# Tuning a minibinder against a folate pathway enzyme

The starting design is a 65-residue, three-helix minibinder whose target is 2-amino-4-hydroxy-6-hydroxymethyldihydropteridine pyrophosphokinase from Bacteroidota. Nothing here is measured: all structures and outcomes are computed predictions.

Target sequence: MKYYLSLGSNMGDSGAILASAARGIGSRVGAVVKESSVYRTAPWGFEAENDFLNSAIIVDSAMLPHEVMSVLLEIERQWGRVRPNGNAGYSSRPLDIDIIFAASEVIDTADVTVPHPRAHLRRFVLEPMAEIAPDFIHPVLGKSMEQLLAECPDESRAVRLG

Starting binder: MARERLREALEEFREKRELALERGFRGLYNELYAQAEEVANDPNATDEELEAIEYRIFRVLRQLQ

This is the structural model for those sequences.
Amino acid sequence: MKYYLSLGSNMGDSGAILASAARGIGSRVGAVVKESSVYRTAPWGFEAENDFLNSAIIVDSAMLPHEVMSVLLEIERQWGRVRPNGNAGYSSRPLDIDIIFAASEVIDTADVTVPHPRAHLRRFVLEPMAEIAPDFIHPVLGKSMEQLLAECPDESRAVRLG
Amino acid sequence: MARERLREALEEFREKRELALERGFRGLYNELYAQAEEVANDPNATDEELEAIEYRIFRVLRQLQ
Repeated sequence: MKYYLSLGSNMGDSGAILASAARGIGSRVGAVVKESSVYRTAPWGFEAENDFLNSAIIVDSAMLPHEVMSVLLEIERQWGRVRPNGNAGYSSRPLDIDIIFAASEVIDTADVTVPHPRAHLRRFVLEPMAEIAPDFIHPVLGKSMEQLLAECPDESRAVRLG
Repeated sequence: MARERLREALEEFREKRELALERGFRGLYNELYAQAEEVANDPNATDEELEAIEYRIFRVLRQLQ
């Protein structure tokens, strides 16, 4: 089945991390059918060491959703760390990988929630997703990625990178 | 101290219960919370198991933002 994944990074060499993650997914989960451009979102009103970089990929795999999630968590942890002692921030991470859709399935378990319940509210998810799957219909909301992007309440600016 | 960190993460997770349910994470929240309590109370749980559950909790907490 086709898995629609969102990748994000805002720490370290974010572009290289996203590229490495996509390769790891391709080797461990299944064939990468499409890959979006990388999008940059500037942090709100302050200068950060790194901007947020996001991309989306479509992967064709015979794996079950919980099996895919298990591999994605392993890939994330190769780059990530548990919350530092005394730190309250959750916003800085080398790598985030989310399953946005698993074909047209609706699943809500300890292992996986698809469709991702917040994706339609996040421009950094929708911009890359609409690039590679503009006509895909959200199985719960009944709208295409292009429609959801046009209606998205998130006014953050996402800049496509070459 | 992995068990203590997991118990602290569980406290924060409990405080965010209503938000998690409101934002579409009902099944995930309920099942993960139960798994996390079981692991936190298991005297044989390894540091790796405790840290893996803690990581999953923080991942969900981030998605609520």

The binder's third helix meets a charged surface, where its Arg59 pairs with target Glu76 and Asp98, and its Arg62 with target Asp96. The second helix hydrogen-bonds through its backbone to target Asp108 and rests Phe25 on target Pro117 and Arg118. Each trial mutates the running best binder, initially this design.

## Trial 1: arginine 26 to asparagine, glycine 27 to glutamate

Problem: Binder Arg26 grazes target Asp108, which hydrogen-bonds to the binder's Gly27 backbone. What do asparagine and glutamate do here?

Solution: The variant scores far below the start and cannot be placed reliably. Swapping positive charge for negative beside an aspartate may cause repulsion.

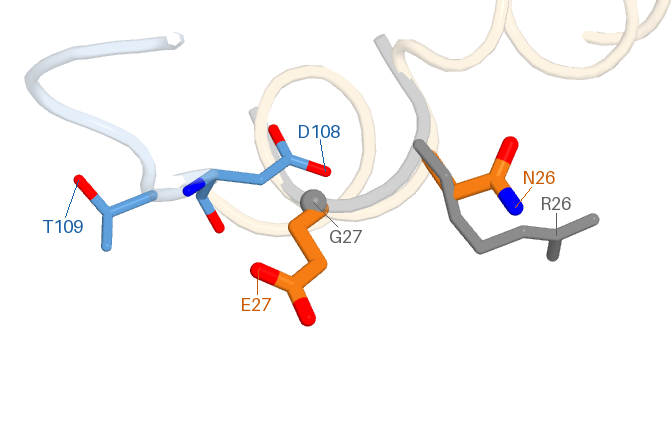
Glycine 27 to glutamate and arginine 26 to asparagine, overlaid on the earlier pose, with old side chains gray, new ones orange and target Asp108 and Thr109 blue. The close-ups each come from a single predicted structure, whose polar contacts are dashed; the text follows the consensus of the predictions, so the two can differ.

## Trial 2: glycine 27 to proline, leucine 28 to arginine, phenylalanine 58 to isoleucine

Problem: The backbones of binder Gly27 and Leu28 bond to target Asp108, the leucine touches target Ala110, and binder Phe58 meets target Tyr90. How do the replacements fare?

Solution: The calculation disfavors them, and the pose is uncertain. Proline lacks an amide hydrogen, so it may forfeit a backbone bond.

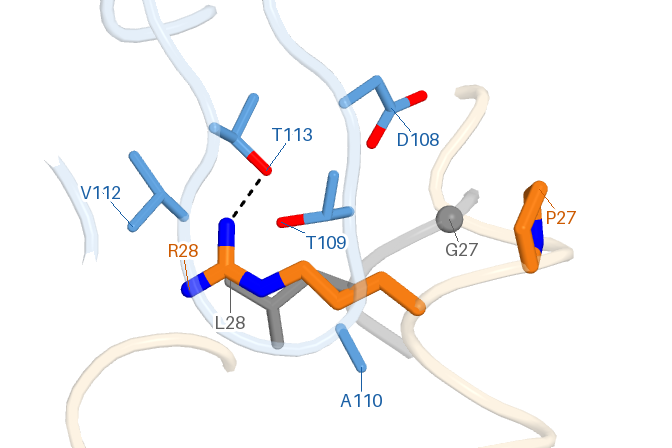
Leucine 28 to arginine and glycine 27 to proline, near target Asp108 and Ala110.

## Trial 3: phenylalanine 25 to asparagine, arginine 59 to serine

Problem: Binder Phe25 covers target Pro117 and Arg118, while binder Arg59 bridges target Glu76 and Asp98. Do small polar residues suit these sites?

Solution: This is a much poorer predicted binder, with no dependable pose. Lost ring packing, lost salt bridges or both could be responsible.

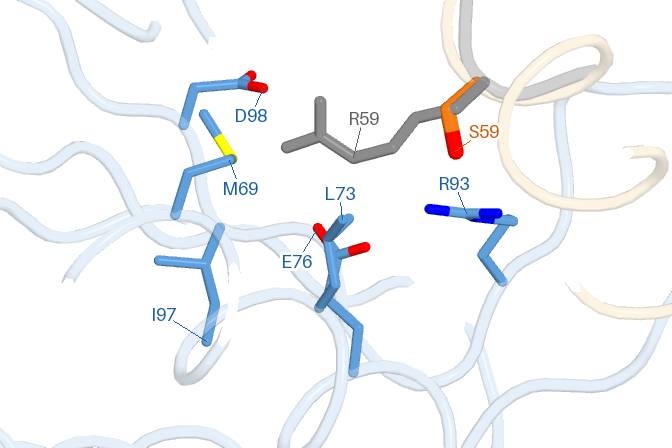
Arginine 59 to serine, overlaid on the earlier pose near target Glu76 and Asp98.

## Trial 4: glutamate 48 to aspartate, alanine 52 to methionine, arginine 59 to lysine

Problem: Binder Glu48 has no steady partner, binder Ala52 brushes target Arg77, and binder Arg59 pairs with target acids but lies near target Arg93. What follows from changing all three?

Solution: The variant is far superior by the score and becomes the running best. Binder Lys59 keeps arginine's salt bridges, adds target Asp96 and avoids the close like charge. Binder Met52 lies against target Arg77, which binder Asp48 grazes. Charge matching and packing may both help, but their shares cannot be separated.

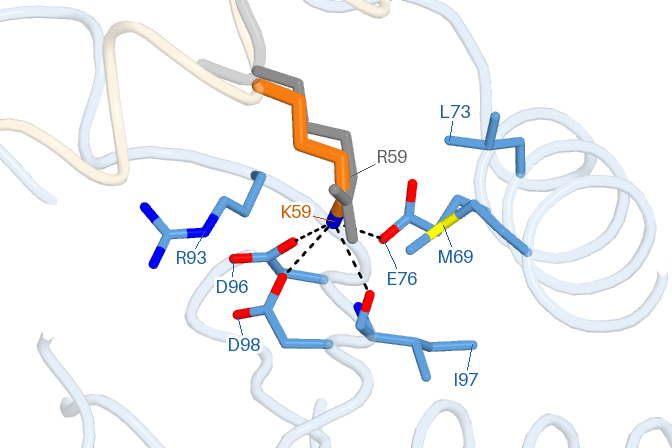
Arginine 59 to lysine, among target Glu76, Arg93, Asp96 and Asp98.

## Trial 5: phenylalanine 25 to tyrosine, arginine 26 to glutamine, arginine 62 to methionine

Problem: Binder Phe25 sits on target Pro117 and Arg118, binder Arg26 skims target Asp108, and binder Arg62 pairs with target Asp96. What comes of adding a hydroxyl and removing these charges?

Solution: The calculation strongly disfavors the set and finds no trustworthy placement. Methionine cannot form the salt bridge, which is one possible cause.

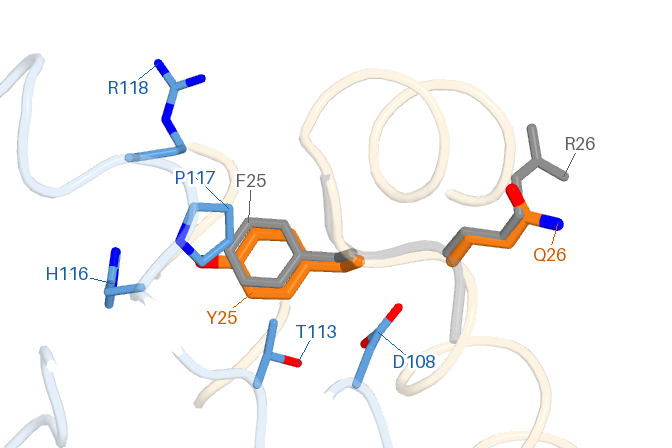
Phenylalanine 25 to tyrosine and arginine 26 to glutamine, near target Asp108, Pro117 and Arg118.

## Trial 6: phenylalanine 25 to arginine, phenylalanine 58 to leucine, leucine 64 to phenylalanine

Problem: Binder Phe25 contacts target Pro117 and Arg118, binder Phe58 contacts target Tyr90, and binder Leu64 just reaches target Arg118 and Arg122. How does redistributing the rings affect the design?

Solution: It scores far below the running best, with its pose unresolved. The new arginine may be repelled by target Arg118.

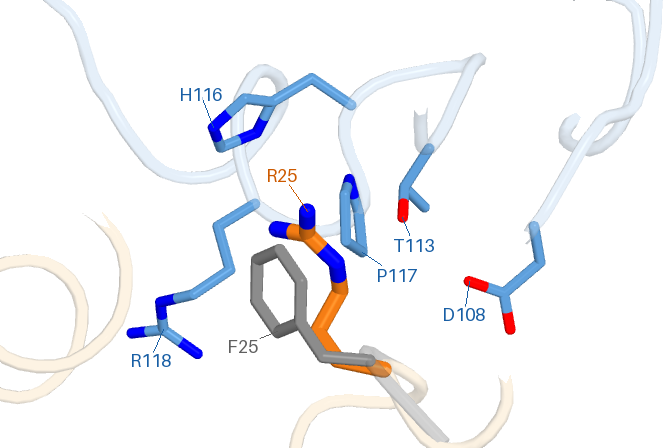
Phenylalanine 25 to arginine, overlaid on the earlier pose near target Pro117 and Arg118.

## Trial 7: leucine 28 to alanine, glutamate 31 to glutamine

Problem: Binder Leu28 and Glu31 both lie against target Thr109 and Ala110. What happens when one shrinks and the other turns neutral?

Solution: The calculation favors the pair, and both carry forward. Binder Ala28 sheds the packing but keeps its backbone bond to target Asp108, binder Gln31 preserves glutamate's contacts, and binder Phe25 gains target Thr113. Less bulk or less negative charge may help the helix settle.

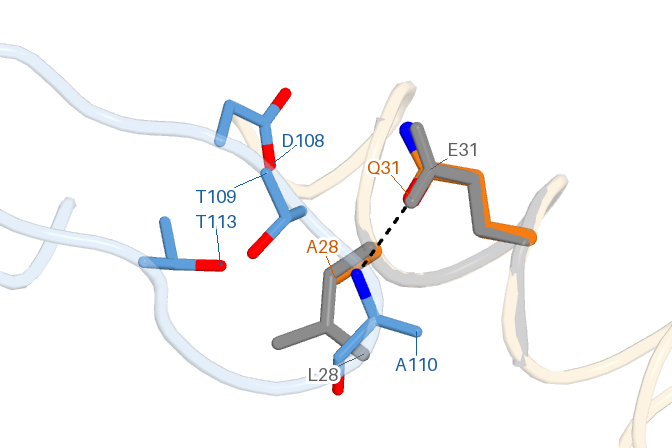
Leucine 28 to alanine and glutamate 31 to glutamine, beside target Asp108, Thr109 and Ala110.

## Trial 8: alanine 28 to lysine, glutamine 63 to arginine, glutamine 65 to histidine

Problem: The binder's Ala28 backbone bonds to target Asp108, its Gln63 bonds to target Asp98, and its Gln65 touches target Tyr90 and Arg118. Does more positive charge help?

Solution: The result is far inferior by the score. Binder Arg63 forms salt bridges with target Asp96 and Asp98, but binder Lys59 loses target Asp96, suggesting competition. Binder Lys28 adds packing on target Ala110 and Val112, while binder His65 switches to target Arg122.

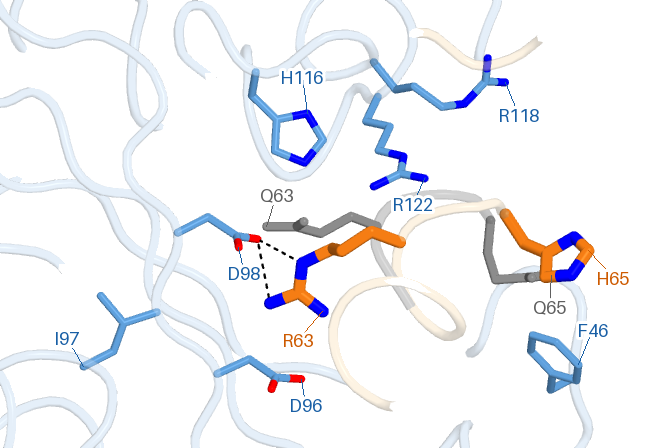
Glutamine 63 to arginine and glutamine 65 to histidine, near target Asp96, Asp98 and Arg122.

## Trial 9: alanine 28 to proline, aspartate 48 to arginine

Problem: Binder Ala28 holds target Asp108 through its backbone, and binder Asp48 now pairs with target Arg77. How do proline and a charge reversal compare?

Solution: They give a far poorer predicted binder with no clear docking position. Proline probably removes the backbone bond, and arginine would face a like charge.

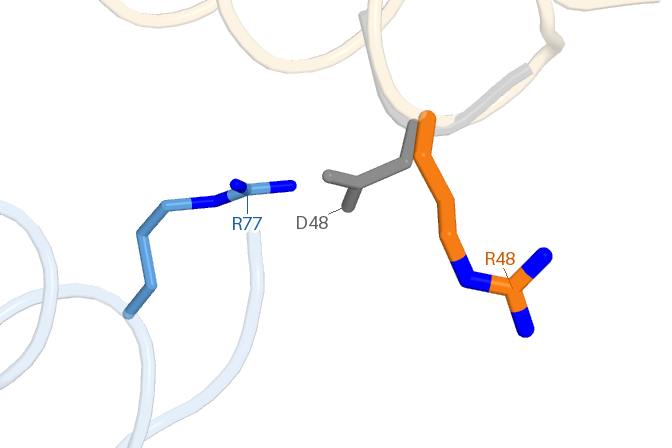
Aspartate 48 to arginine, overlaid on the earlier pose beside target Arg77.

## Trial 10: leucine 61 to tyrosine, arginine 62 to asparagine, glutamine 65 to leucine

Problem: All three binder residues touch target Tyr90, and the arginine also pairs with target Asp96. What does reshaping this end do?

Solution: The variant is heavily disfavored by the calculation. Binder Tyr61 only brushes target Gly89, binder Leu65 leaves target Tyr90, and binder Asn62 lacks the salt bridge. These losses plausibly outweigh a new backbone bond to target Arg122.

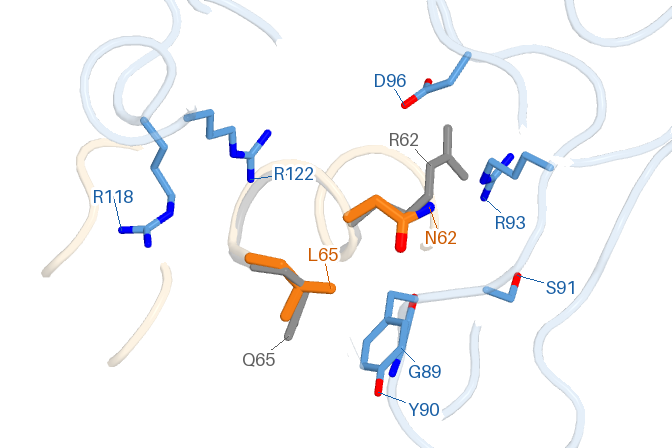
Arginine 62 to asparagine and glutamine 65 to leucine, near target Tyr90, Asp96 and Arg122.

## Trial 11: glycine 24 to aspartate, alanine 28 to glycine, lysine 59 to tyrosine

Problem: Binder Gly24 skims target Asp108, the binder's Ala28 backbone bonds to it, and binder Lys59 joins target Glu76, Asp96 and Asp98. Do the substitutes fit?

Solution: They score far below the running best, and no convincing pose emerges. Tyrosine cannot balance the acidic cluster, a likely cause, though glycine may also loosen the second helix.

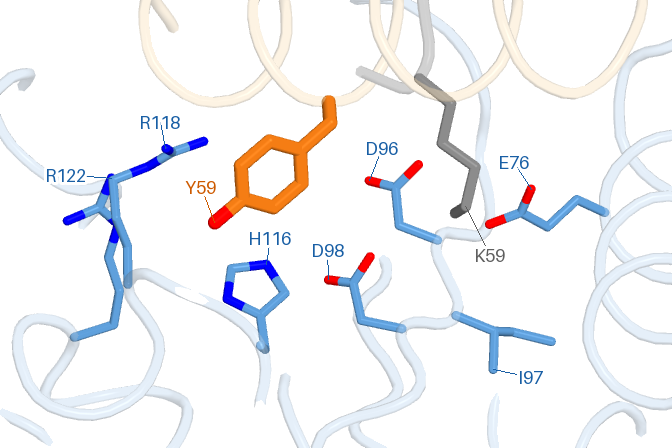
Lysine 59 to tyrosine, near target Glu76, Asp96 and Asp98.

## Trial 12: glutamine 31 to tyrosine, arginine 62 to glutamate, leucine 64 to arginine

Problem: Binder Gln31 bonds to the target's Ala110 backbone, binder Arg62 contacts target Asp96 and Arg93, and the binder's Leu64 backbone bonds to target Arg118. How does this combination fare?

Solution: By the score it is much inferior. Binder Glu62 pairs with target Arg93, and binder Arg64 reaches target Phe52, Asn54 and Phe124. However, the glutamate gives up target Asp96 and binder Tyr31 loses its hydrogen bond, which may matter more.

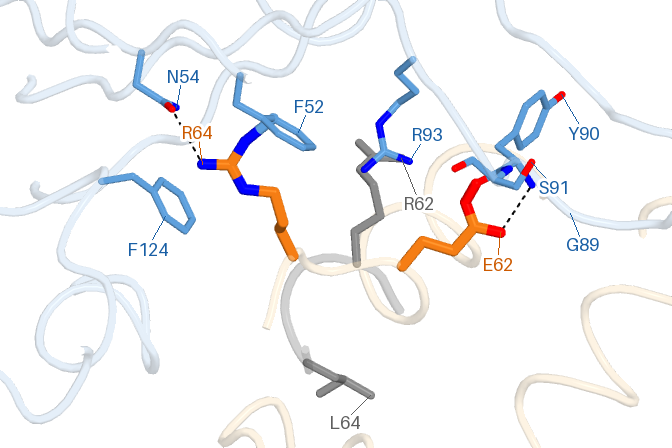
Arginine 62 to glutamate and leucine 64 to arginine, with target Phe52, Arg93 and Phe124.

## Trial 13: glutamine 63 to serine

Problem: Binder Gln63 hydrogen-bonds to target Asp98 and, through its backbone, to target Arg122. What does shortening it do?

Solution: Serine makes a better predicted binder and joins the running best. Only the backbone bond remains, so the contacts do not explain the gain.

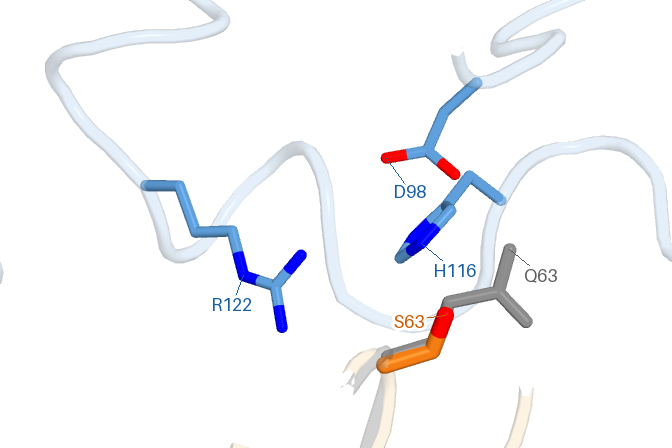
Glutamine 63 to serine, near target Asp98, His116 and Arg122.

## Trial 14: arginine 26 to alanine, leucine 32 to methionine

Problem: Binder Arg26 lightly touches target Asp108, as binder Leu32 does target Ala110. Do these peripheral positions matter?

Solution: The pair scores below the running best, although binder Met32 now rests against target Ala110. Binder Ala26 still grazes target Asp108, so losing positive charge there may be the cost.

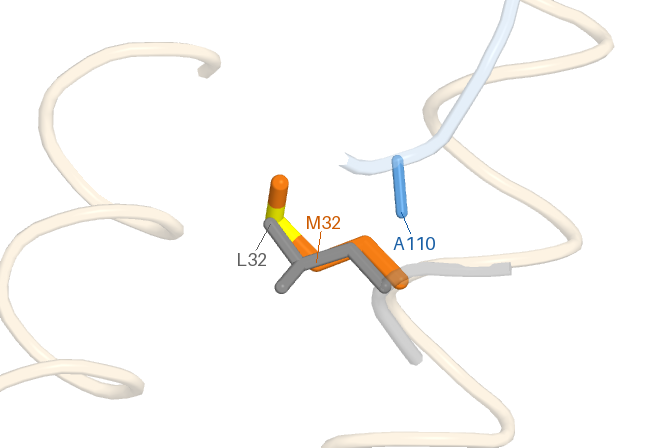
Leucine 32 to methionine, beside target Ala110.

## Trial 15: arginine 23 to leucine, glutamine 31 to phenylalanine, aspartate 48 to glutamine

Problem: Binder Arg23 abuts the like-charged target Arg118, binder Gln31 bonds to target Ala110, and binder Asp48 pairs with target Arg77. Is a less polar surface preferable?

Solution: The calculation disfavors it by a wide margin. Binder Leu23 removes the like charge but makes little contact, binder Phe31 packs without hydrogen bonding, and binder Gln48 has no steady partner. The lost polar contacts may dominate.

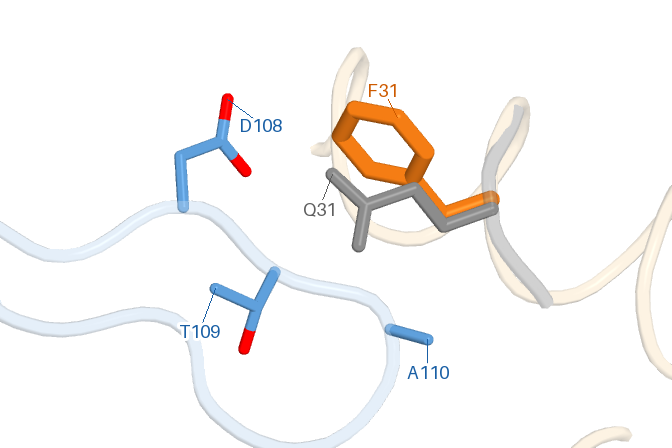
Glutamine 31 to phenylalanine, beside target Thr109 and Ala110.

## Trial 16: glutamate 12 to leucine

Problem: Binder Glu12, on the first helix, hydrogen-bonds to target Tyr90. What happens with a nonpolar side chain?

Solution: The variant scores about level with the running best and is not kept. Leucine makes no lasting contact, so the bond appears dispensable.

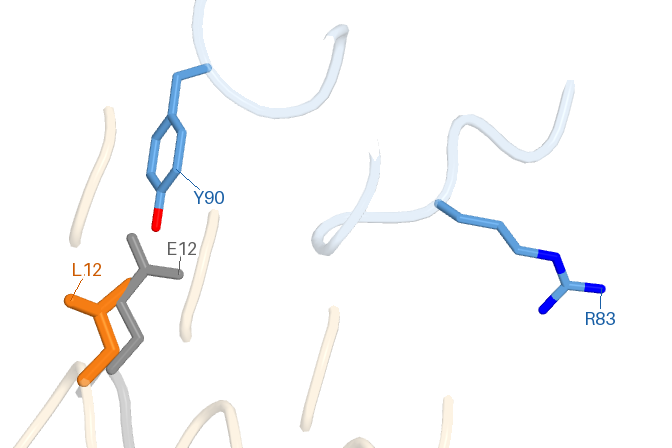
Glutamate 12 to leucine, near target Arg83 and Tyr90.

## Trial 17: phenylalanine 25 to asparagine, tyrosine 55 to lysine

Problem: Binder Phe25 covers target Thr113, Pro117 and Arg118, while binder Tyr55 lies along target Leu73, Glu76 and Arg77. Can polar side chains serve instead?

Solution: This is a far poorer predicted binder, and its placement is unreliable. Removing aromatic packing from both helices is the likely reason.

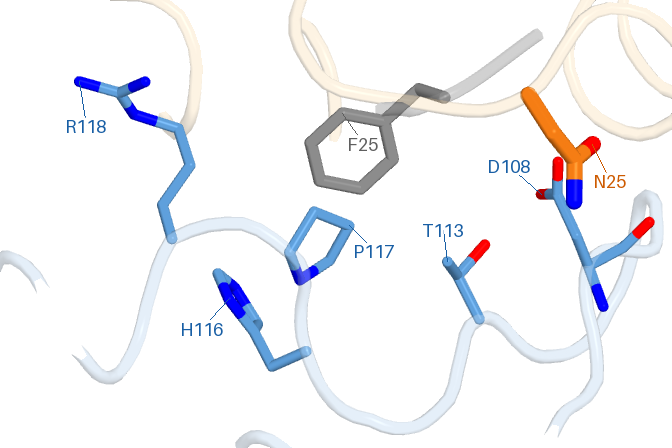
Phenylalanine 25 to asparagine, overlaid on the earlier pose near target Thr113, Pro117 and Arg118.

## The resulting design

The overall best carries the mutations of trials 4, 7 and 13: leucine 28 to alanine, glutamate 31 to glutamine, glutamate 48 to aspartate, alanine 52 to methionine, arginine 59 to lysine and glutamine 63 to serine. It scores far above the start, and its interface is predicted with confidence.

Final binder: MARERLREALEEFREKRELALERGFRGAYNQLYAQAEEVANDPNATDDELEMIEYRIFKVLRSLQ

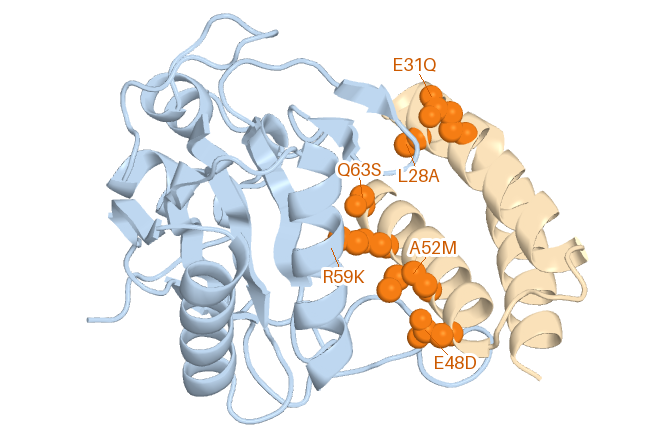
The final complex, with the target pale blue, the binder pale orange and side chains that differ from the start as orange spheres.

## What this target wants

On the binder's third helix, the predictions favor precisely placed charges: Lys59 among target Glu76, Asp96 and Asp98, Arg62 beside target Asp96, and Asp48 facing target Arg77. The binder's Met52, Tyr55 and Phe58 supply packing around them, and a small serine is preferred at 63.

On the second helix, they favor phenylalanine at 25, glycine and alanine at 27 and 28 with backbones free to bond to target Asp108, and a neutral hydrogen-bonding side chain at 31.

Most mutations come in groups, so these preferences are largely inferred. With that caution, the predictions argue against proline at binder positions 27 and 28, polar replacements at 25, aromatic rings at 31, loss of positive charge at 59 or 62, and an extra arginine at 63.